The starting design was a nanobody (VHH) docked against a largely helical surface of its target, a PIN domain-containing protein from Actinomycetes.

Target sequence: MPEPLVYVDSDIFLNVIKKEKGLWPNSYKVLRAAYRGDIQIVASTLLLVELNGRKGDVDASERDRIVEEYLERLEIQWVEVDLLVAREVRQLADKYKLRGPDATHLATAVRTKADYFFSRDKAFPYGTTVGITHVTNPREVWDPTTDDAEIDVQAAAEVGPA

Starting design: EVQLVESGGGLVKPGGSLRLSCAASGFTISKASMFWFRQAPGKEREFVSAIQIFGGLQYADSVKGRFTISRDNAKNSLYLQMNSLRAEDTAVYYCVTLTYHRRIPTVYWGQGTLVTVSS

All structures and binding effects described here were computed, and none was measured. Numbering runs sequentially along each chain, without an antibody scheme.

In the binder's CDR2, Phe54 nestled among target residues including Tyr28, Leu31, Tyr35 and Tyr70, while CDR3 reached from target Tyr35 and Arg36 to the helix bearing Asp152. Binder Phe35, Phe37 and Phe47 lined that helix, and Arg45, Tyr94 and Trp109 met the loop beyond it. Each mutant was made from, and compared with, the incumbent, meaning the best design so far.

## Mutant 1: Q52R

Binder Gln52, which lay against target Arg32, became arginine. The edit was predicted to diminish binding sharply, and no reliable bound arrangement emerged. Repulsion between neighboring positive charges was a likely cause.

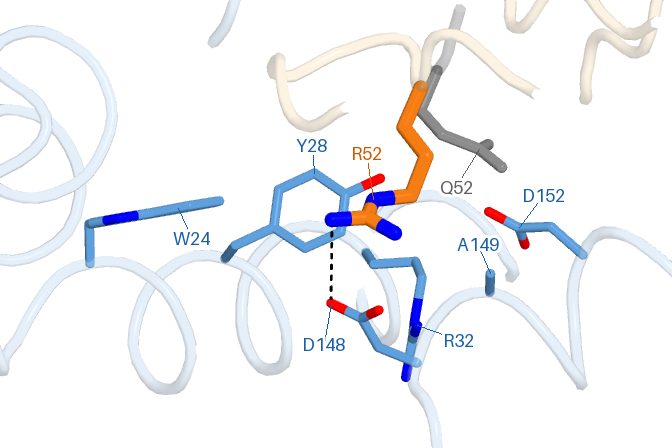
Q52R is shown near target Tyr28, Arg32 and Asp152, with the old side chain gray, the new one orange and target residues blue. Dashes in these pictures mark polar contacts in a single prediction; the text goes by what most predictions agree on, which may be fewer bonds.

## Mutant 2: K31N

Asparagine replaced binder Lys31, whose backbone hydrogen-bonded to target Tyr35 from CDR1. Predicted binding was essentially unchanged, and the incumbent stayed. Asn31 kept that bond and added one to target Arg73, but binder Ser30 and Ile53 each lost a contact with that arginine, and Arg45 lost a hydrogen bond elsewhere. Gains and losses may have cancelled.

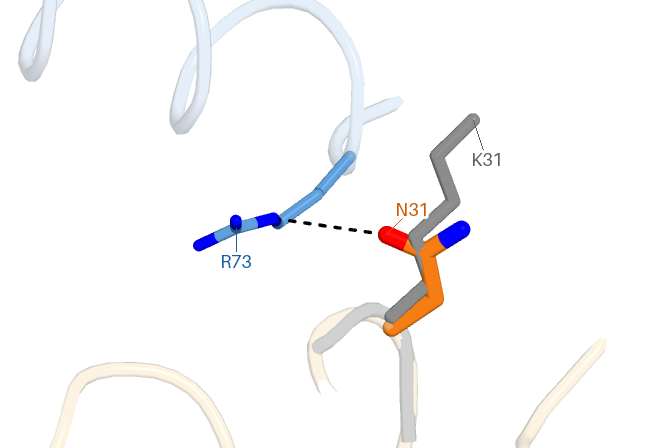
K31N is shown beside target Arg73.

## Mutant 3: Y100D

In CDR3, binder Tyr100 rested on target Tyr35 and Arg36 and hydrogen-bonded to Asp152. Aspartate in its place was predicted to destabilize the complex severely. The binder could not be placed with confidence, plausibly because a broad ring had given way to a short acid facing another acid.

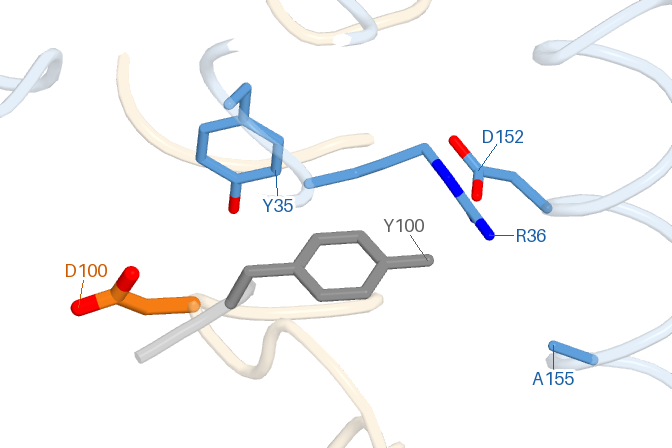
Y100D is shown with target Tyr35, Arg36 and Asp152.

## Mutant 4: Q52E

Binder Gln52, the CDR2 neighbor of target Arg32, was changed to glutamate. This was predicted to boost binding, and the mutant became the incumbent. Glu52 formed a salt bridge with Arg32 and both touched and hydrogen-bonded to target Tyr28. Farther off, binder Arg103 gained a salt bridge with target Asp38. Taken with Q52R, the result suggested that charge complementarity mattered here.

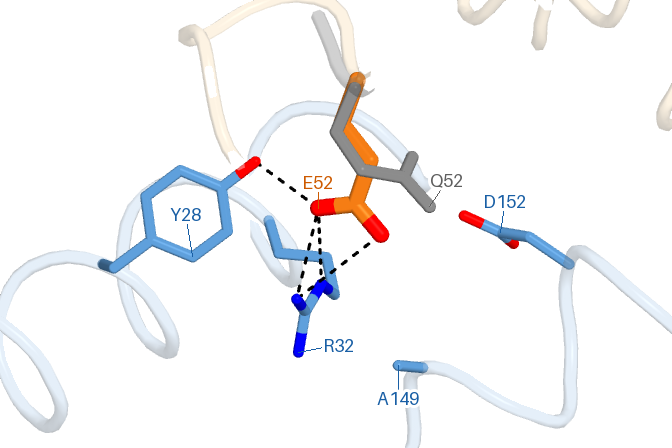
Q52E is shown with target Tyr28 and Arg32.

## Mutant 5: Y100S

Serine replaced binder Tyr100, which contacted target Tyr35, Arg36 and Asp152. The edit was predicted to diminish binding greatly and left no trustworthy model of the complex. Since serine is uncharged, losing tyrosine's bulk and reach appeared costly even without repulsion.

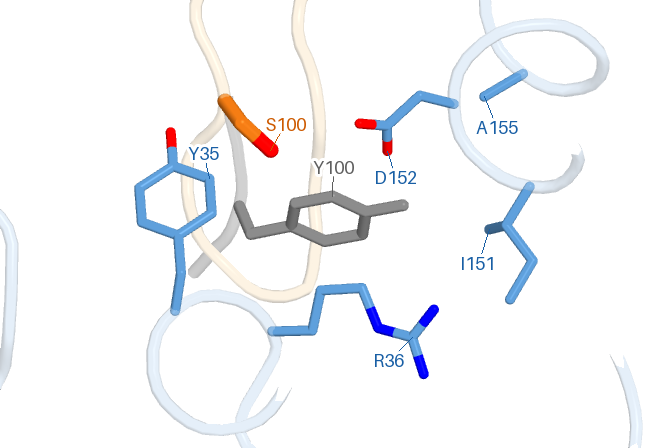
Y100S is shown among target Tyr35, Arg36 and Asp152.

## Mutant 6: L98W

Binder Leu98, a CDR3 residue touching target Asp152, was enlarged to tryptophan. The change was predicted to destabilize the complex heavily. No dependable pose was available to inspect, but the rigid indole may have been too large for the space beside the target helix.

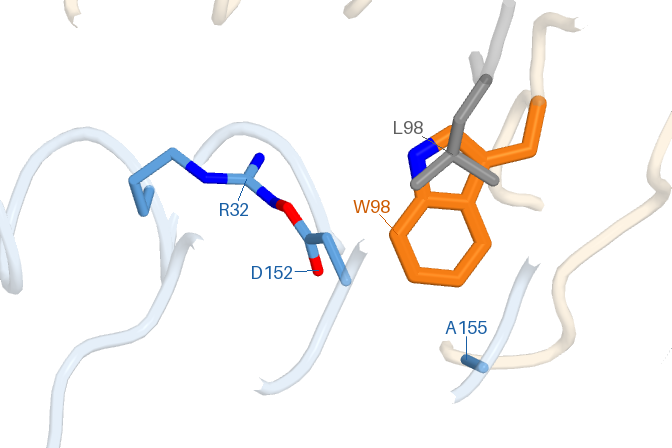
L98W is shown near target Arg32, Asp152 and Ala155.

## Mutant 7: V107Y

Binder Val107 in CDR3 sat against target Ala156 and Val159. Tyrosine there was predicted to diminish binding, so valine stayed. Tyr107 added contact with target Ala155 and a hydrogen bond to the Ala156 backbone, but binder Trp109 lost its own bond to that backbone and Phe35 lost contact with Ala156. The larger residue seemed to gain at its neighbors' expense.

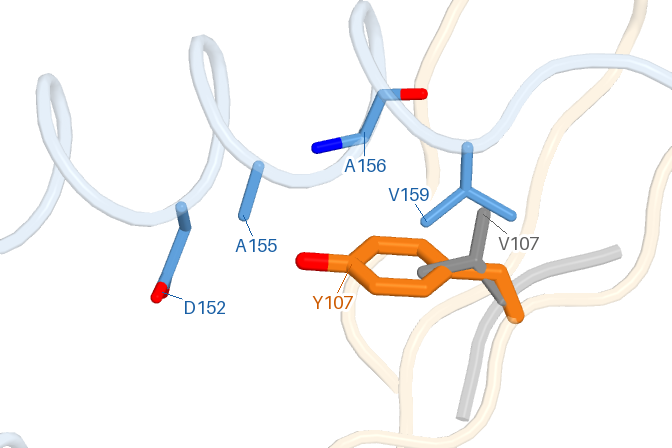
V107Y is shown beside target Ala155, Ala156 and Val159.

## Mutant 8: G55A

Binder Gly55 in CDR2, which only grazed target Tyr28, became alanine. The predicted stability of the complex hardly moved, and the edit was not kept. Ala55 merely brushed target Tyr28 and Tyr70, probably burying too little surface to matter.

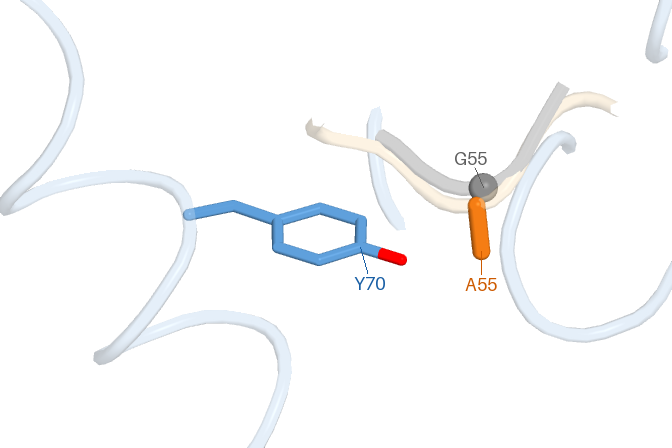
G55A is shown near target Tyr70.

## Mutant 9: Y100E

Glutamate took the place of binder Tyr100, between target Tyr35, Arg36 and Asp152. It was predicted to destabilize the complex markedly. Glu100 still lay against Tyr35 and Arg36 but no longer engaged Asp152, and binder Glu52 lost its salt bridge with target Arg32. A flexible acid apparently could not replace a ring that also donated a hydrogen bond.

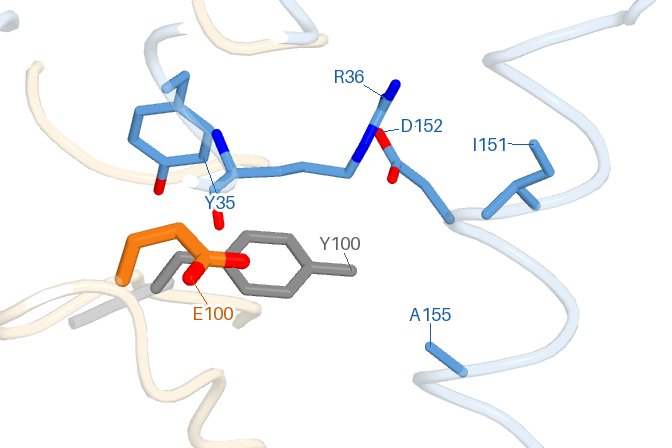
Y100E is shown with target Tyr35, Arg36 and Asp152.

## Mutant 10: R103Y

Binder Arg103 in CDR3 hydrogen-bonded to the backbone of target Arg36 and Gly37 and formed a salt bridge with Asp38. Exchanging it for tyrosine was predicted to diminish binding steeply, with no convincing docked structure. The likely reason was that neutral tyrosine could not reproduce arginine's charge pairing and hydrogen bonding at this loop.

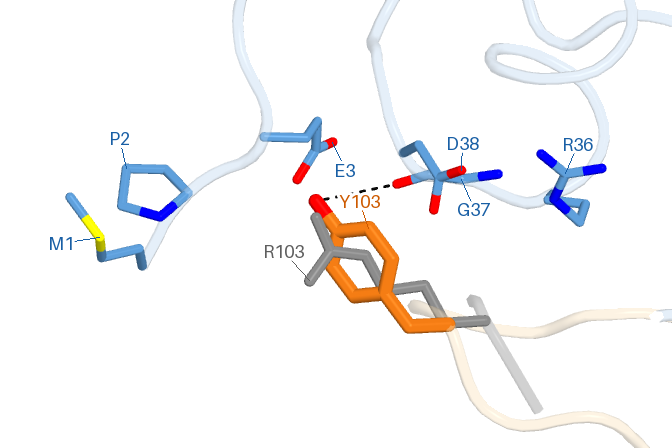
R103Y is shown near target Glu3, Arg36, Gly37 and Asp38.

## Mutant 11: I53V

Binder Ile53 in CDR2, which leaned on target Tyr35 and Arg73 and bonded to Arg73 through its backbone, was shortened to valine. The edit was predicted to boost binding strongly and joined Q52E in the incumbent. Val53 kept the same contacts, while binder His101 gained a hydrogen bond to target Glu75. The smaller side chain may have let the loops settle more closely, though the contacts did not fully explain so large an effect.

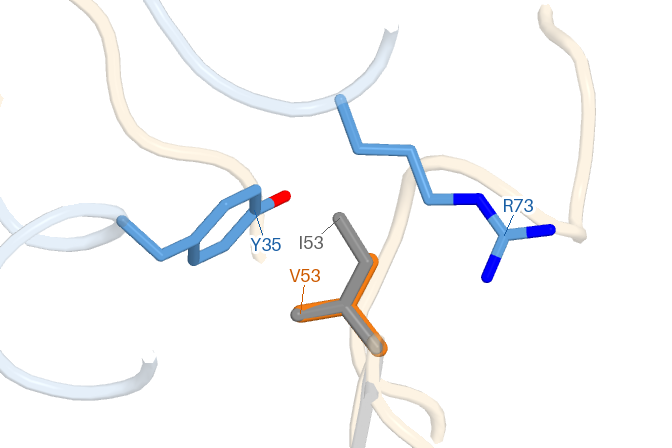
I53V is shown beside target Tyr35 and Arg73.

## Mutant 12: V107L

Leucine replaced binder Val107, next to target Ala156 and Val159. This was predicted to destabilize the complex, and the incumbent stood. Leu107 touched the same residues, but binder Trp109 again lost its hydrogen bond to the Ala156 backbone. As with tyrosine, extra bulk probably disturbed this neighbor.

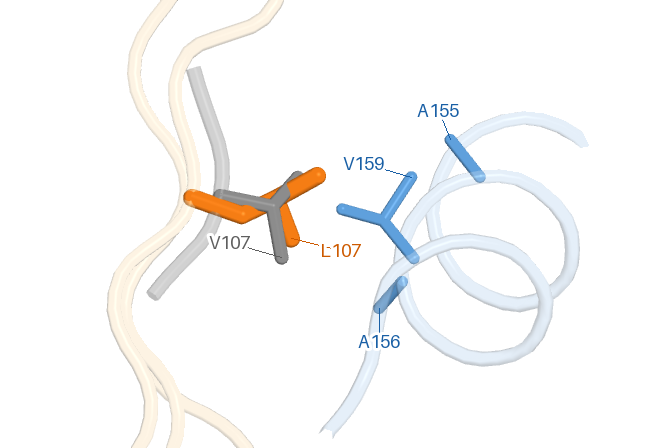
V107L is shown with target Ala155, Ala156 and Val159.

## Mutant 13: G56L

Binder Gly56 in CDR2 made a backbone hydrogen bond to target Tyr28. Leucine at this position was predicted to stabilize the complex, and the edit was carried forward. Leu56 preserved the bond and settled against target Trp24 and Tyr28, probably covering aromatic surface that glycine had left exposed.

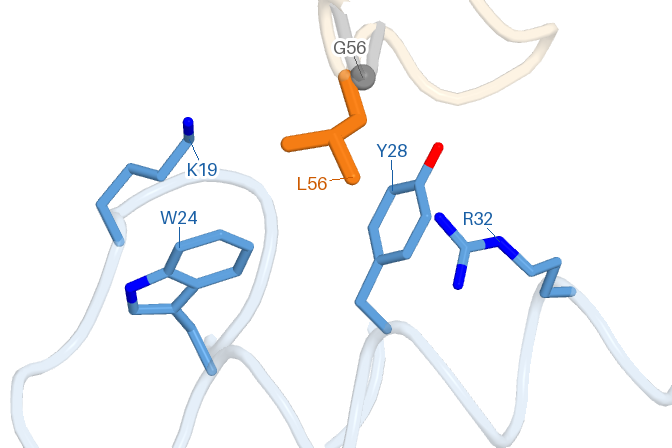
G56L is shown near target Trp24 and Tyr28.

## Mutant 14: Y100D

Aspartate replaced binder Tyr100 in the updated incumbent, where the tyrosine still met target Tyr35, Arg36 and Asp152. The edit was again predicted to diminish binding drastically. Asp100 made no consistent contact with the target, and binder His101 lost its bond to target Glu75. The CDR2 edits had apparently not made the ring dispensable.

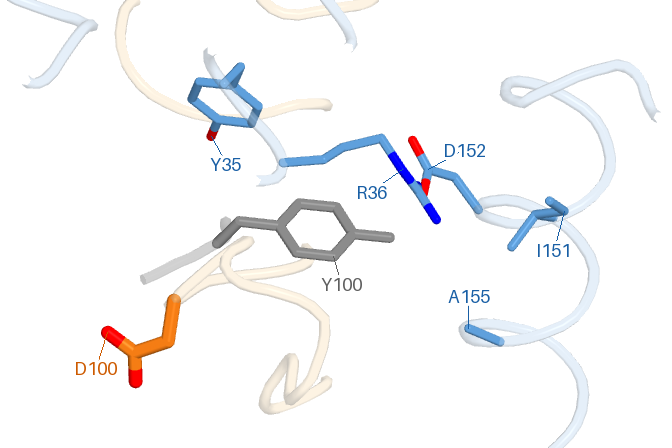
Y100D is shown among target Tyr35, Arg36, Ile151 and Asp152.

## Mutant 15: L98V

Binder Leu98, in contact with target Asp152, was trimmed to valine. The change was predicted to destabilize the complex greatly, so leucine remained. Val98 touched target Ala156 instead, and binder Phe35 lost its contact with that alanine. With both a larger and a smaller residue disfavored, the site seemed to require a close match in size and shape.

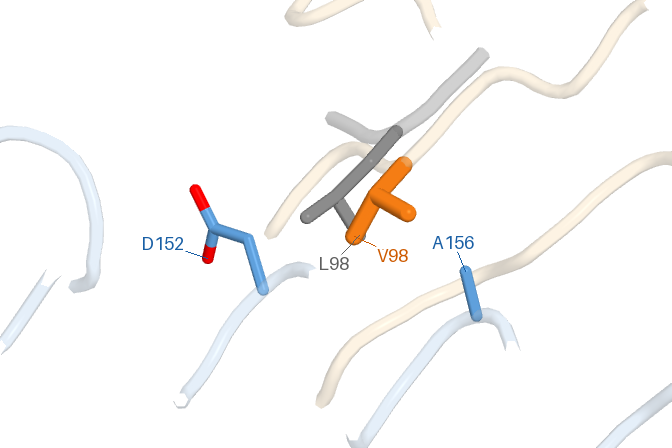
L98V is shown with target Asp152 and Ala156.

The best design overall carried Q52E, I53V and G56L, all in CDR2. Together they were predicted to boost binding greatly over the start, and the interface was modelled with confidence.

Final design: EVQLVESGGGLVKPGGSLRLSCAASGFTISKASMFWFRQAPGKEREFVSAIEVFGLLQYADSVKGRFTISRDNAKNSLYLQMNSLRAEDTAVYYCVTLTYHRRIPTVYWGQGTLVTVSS

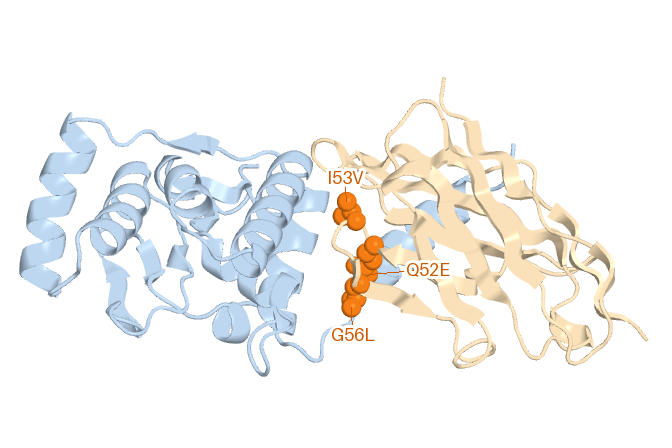
The final complex is shown with the target pale blue, the binder pale orange and the side chains changed by Q52E, I53V and G56L as orange spheres.

Against this target, the predictions favored a binder CDR2 with an acid at 52 facing target Arg32, a compact valine at 53 against Tyr35 and Arg73, and a hydrophobic leucine at 56 over Trp24 and Tyr28. In CDR3 they favored leucine at 98, tyrosine at 100 spanning target Tyr35, Arg36 and Asp152, arginine at 103 beside Asp38, and a small valine at 107. Binder Phe54 and the aromatics along the target's C-terminal helix and loop also carried the modelled interface, although they were never varied.

The predictions argued against arginine at binder position 52, small or acidic residues at 100, resizing Leu98, trading away the charge at 103, and added bulk at 107. New contacts appeared most useful when the surrounding hydrogen bonds and salt bridges survived.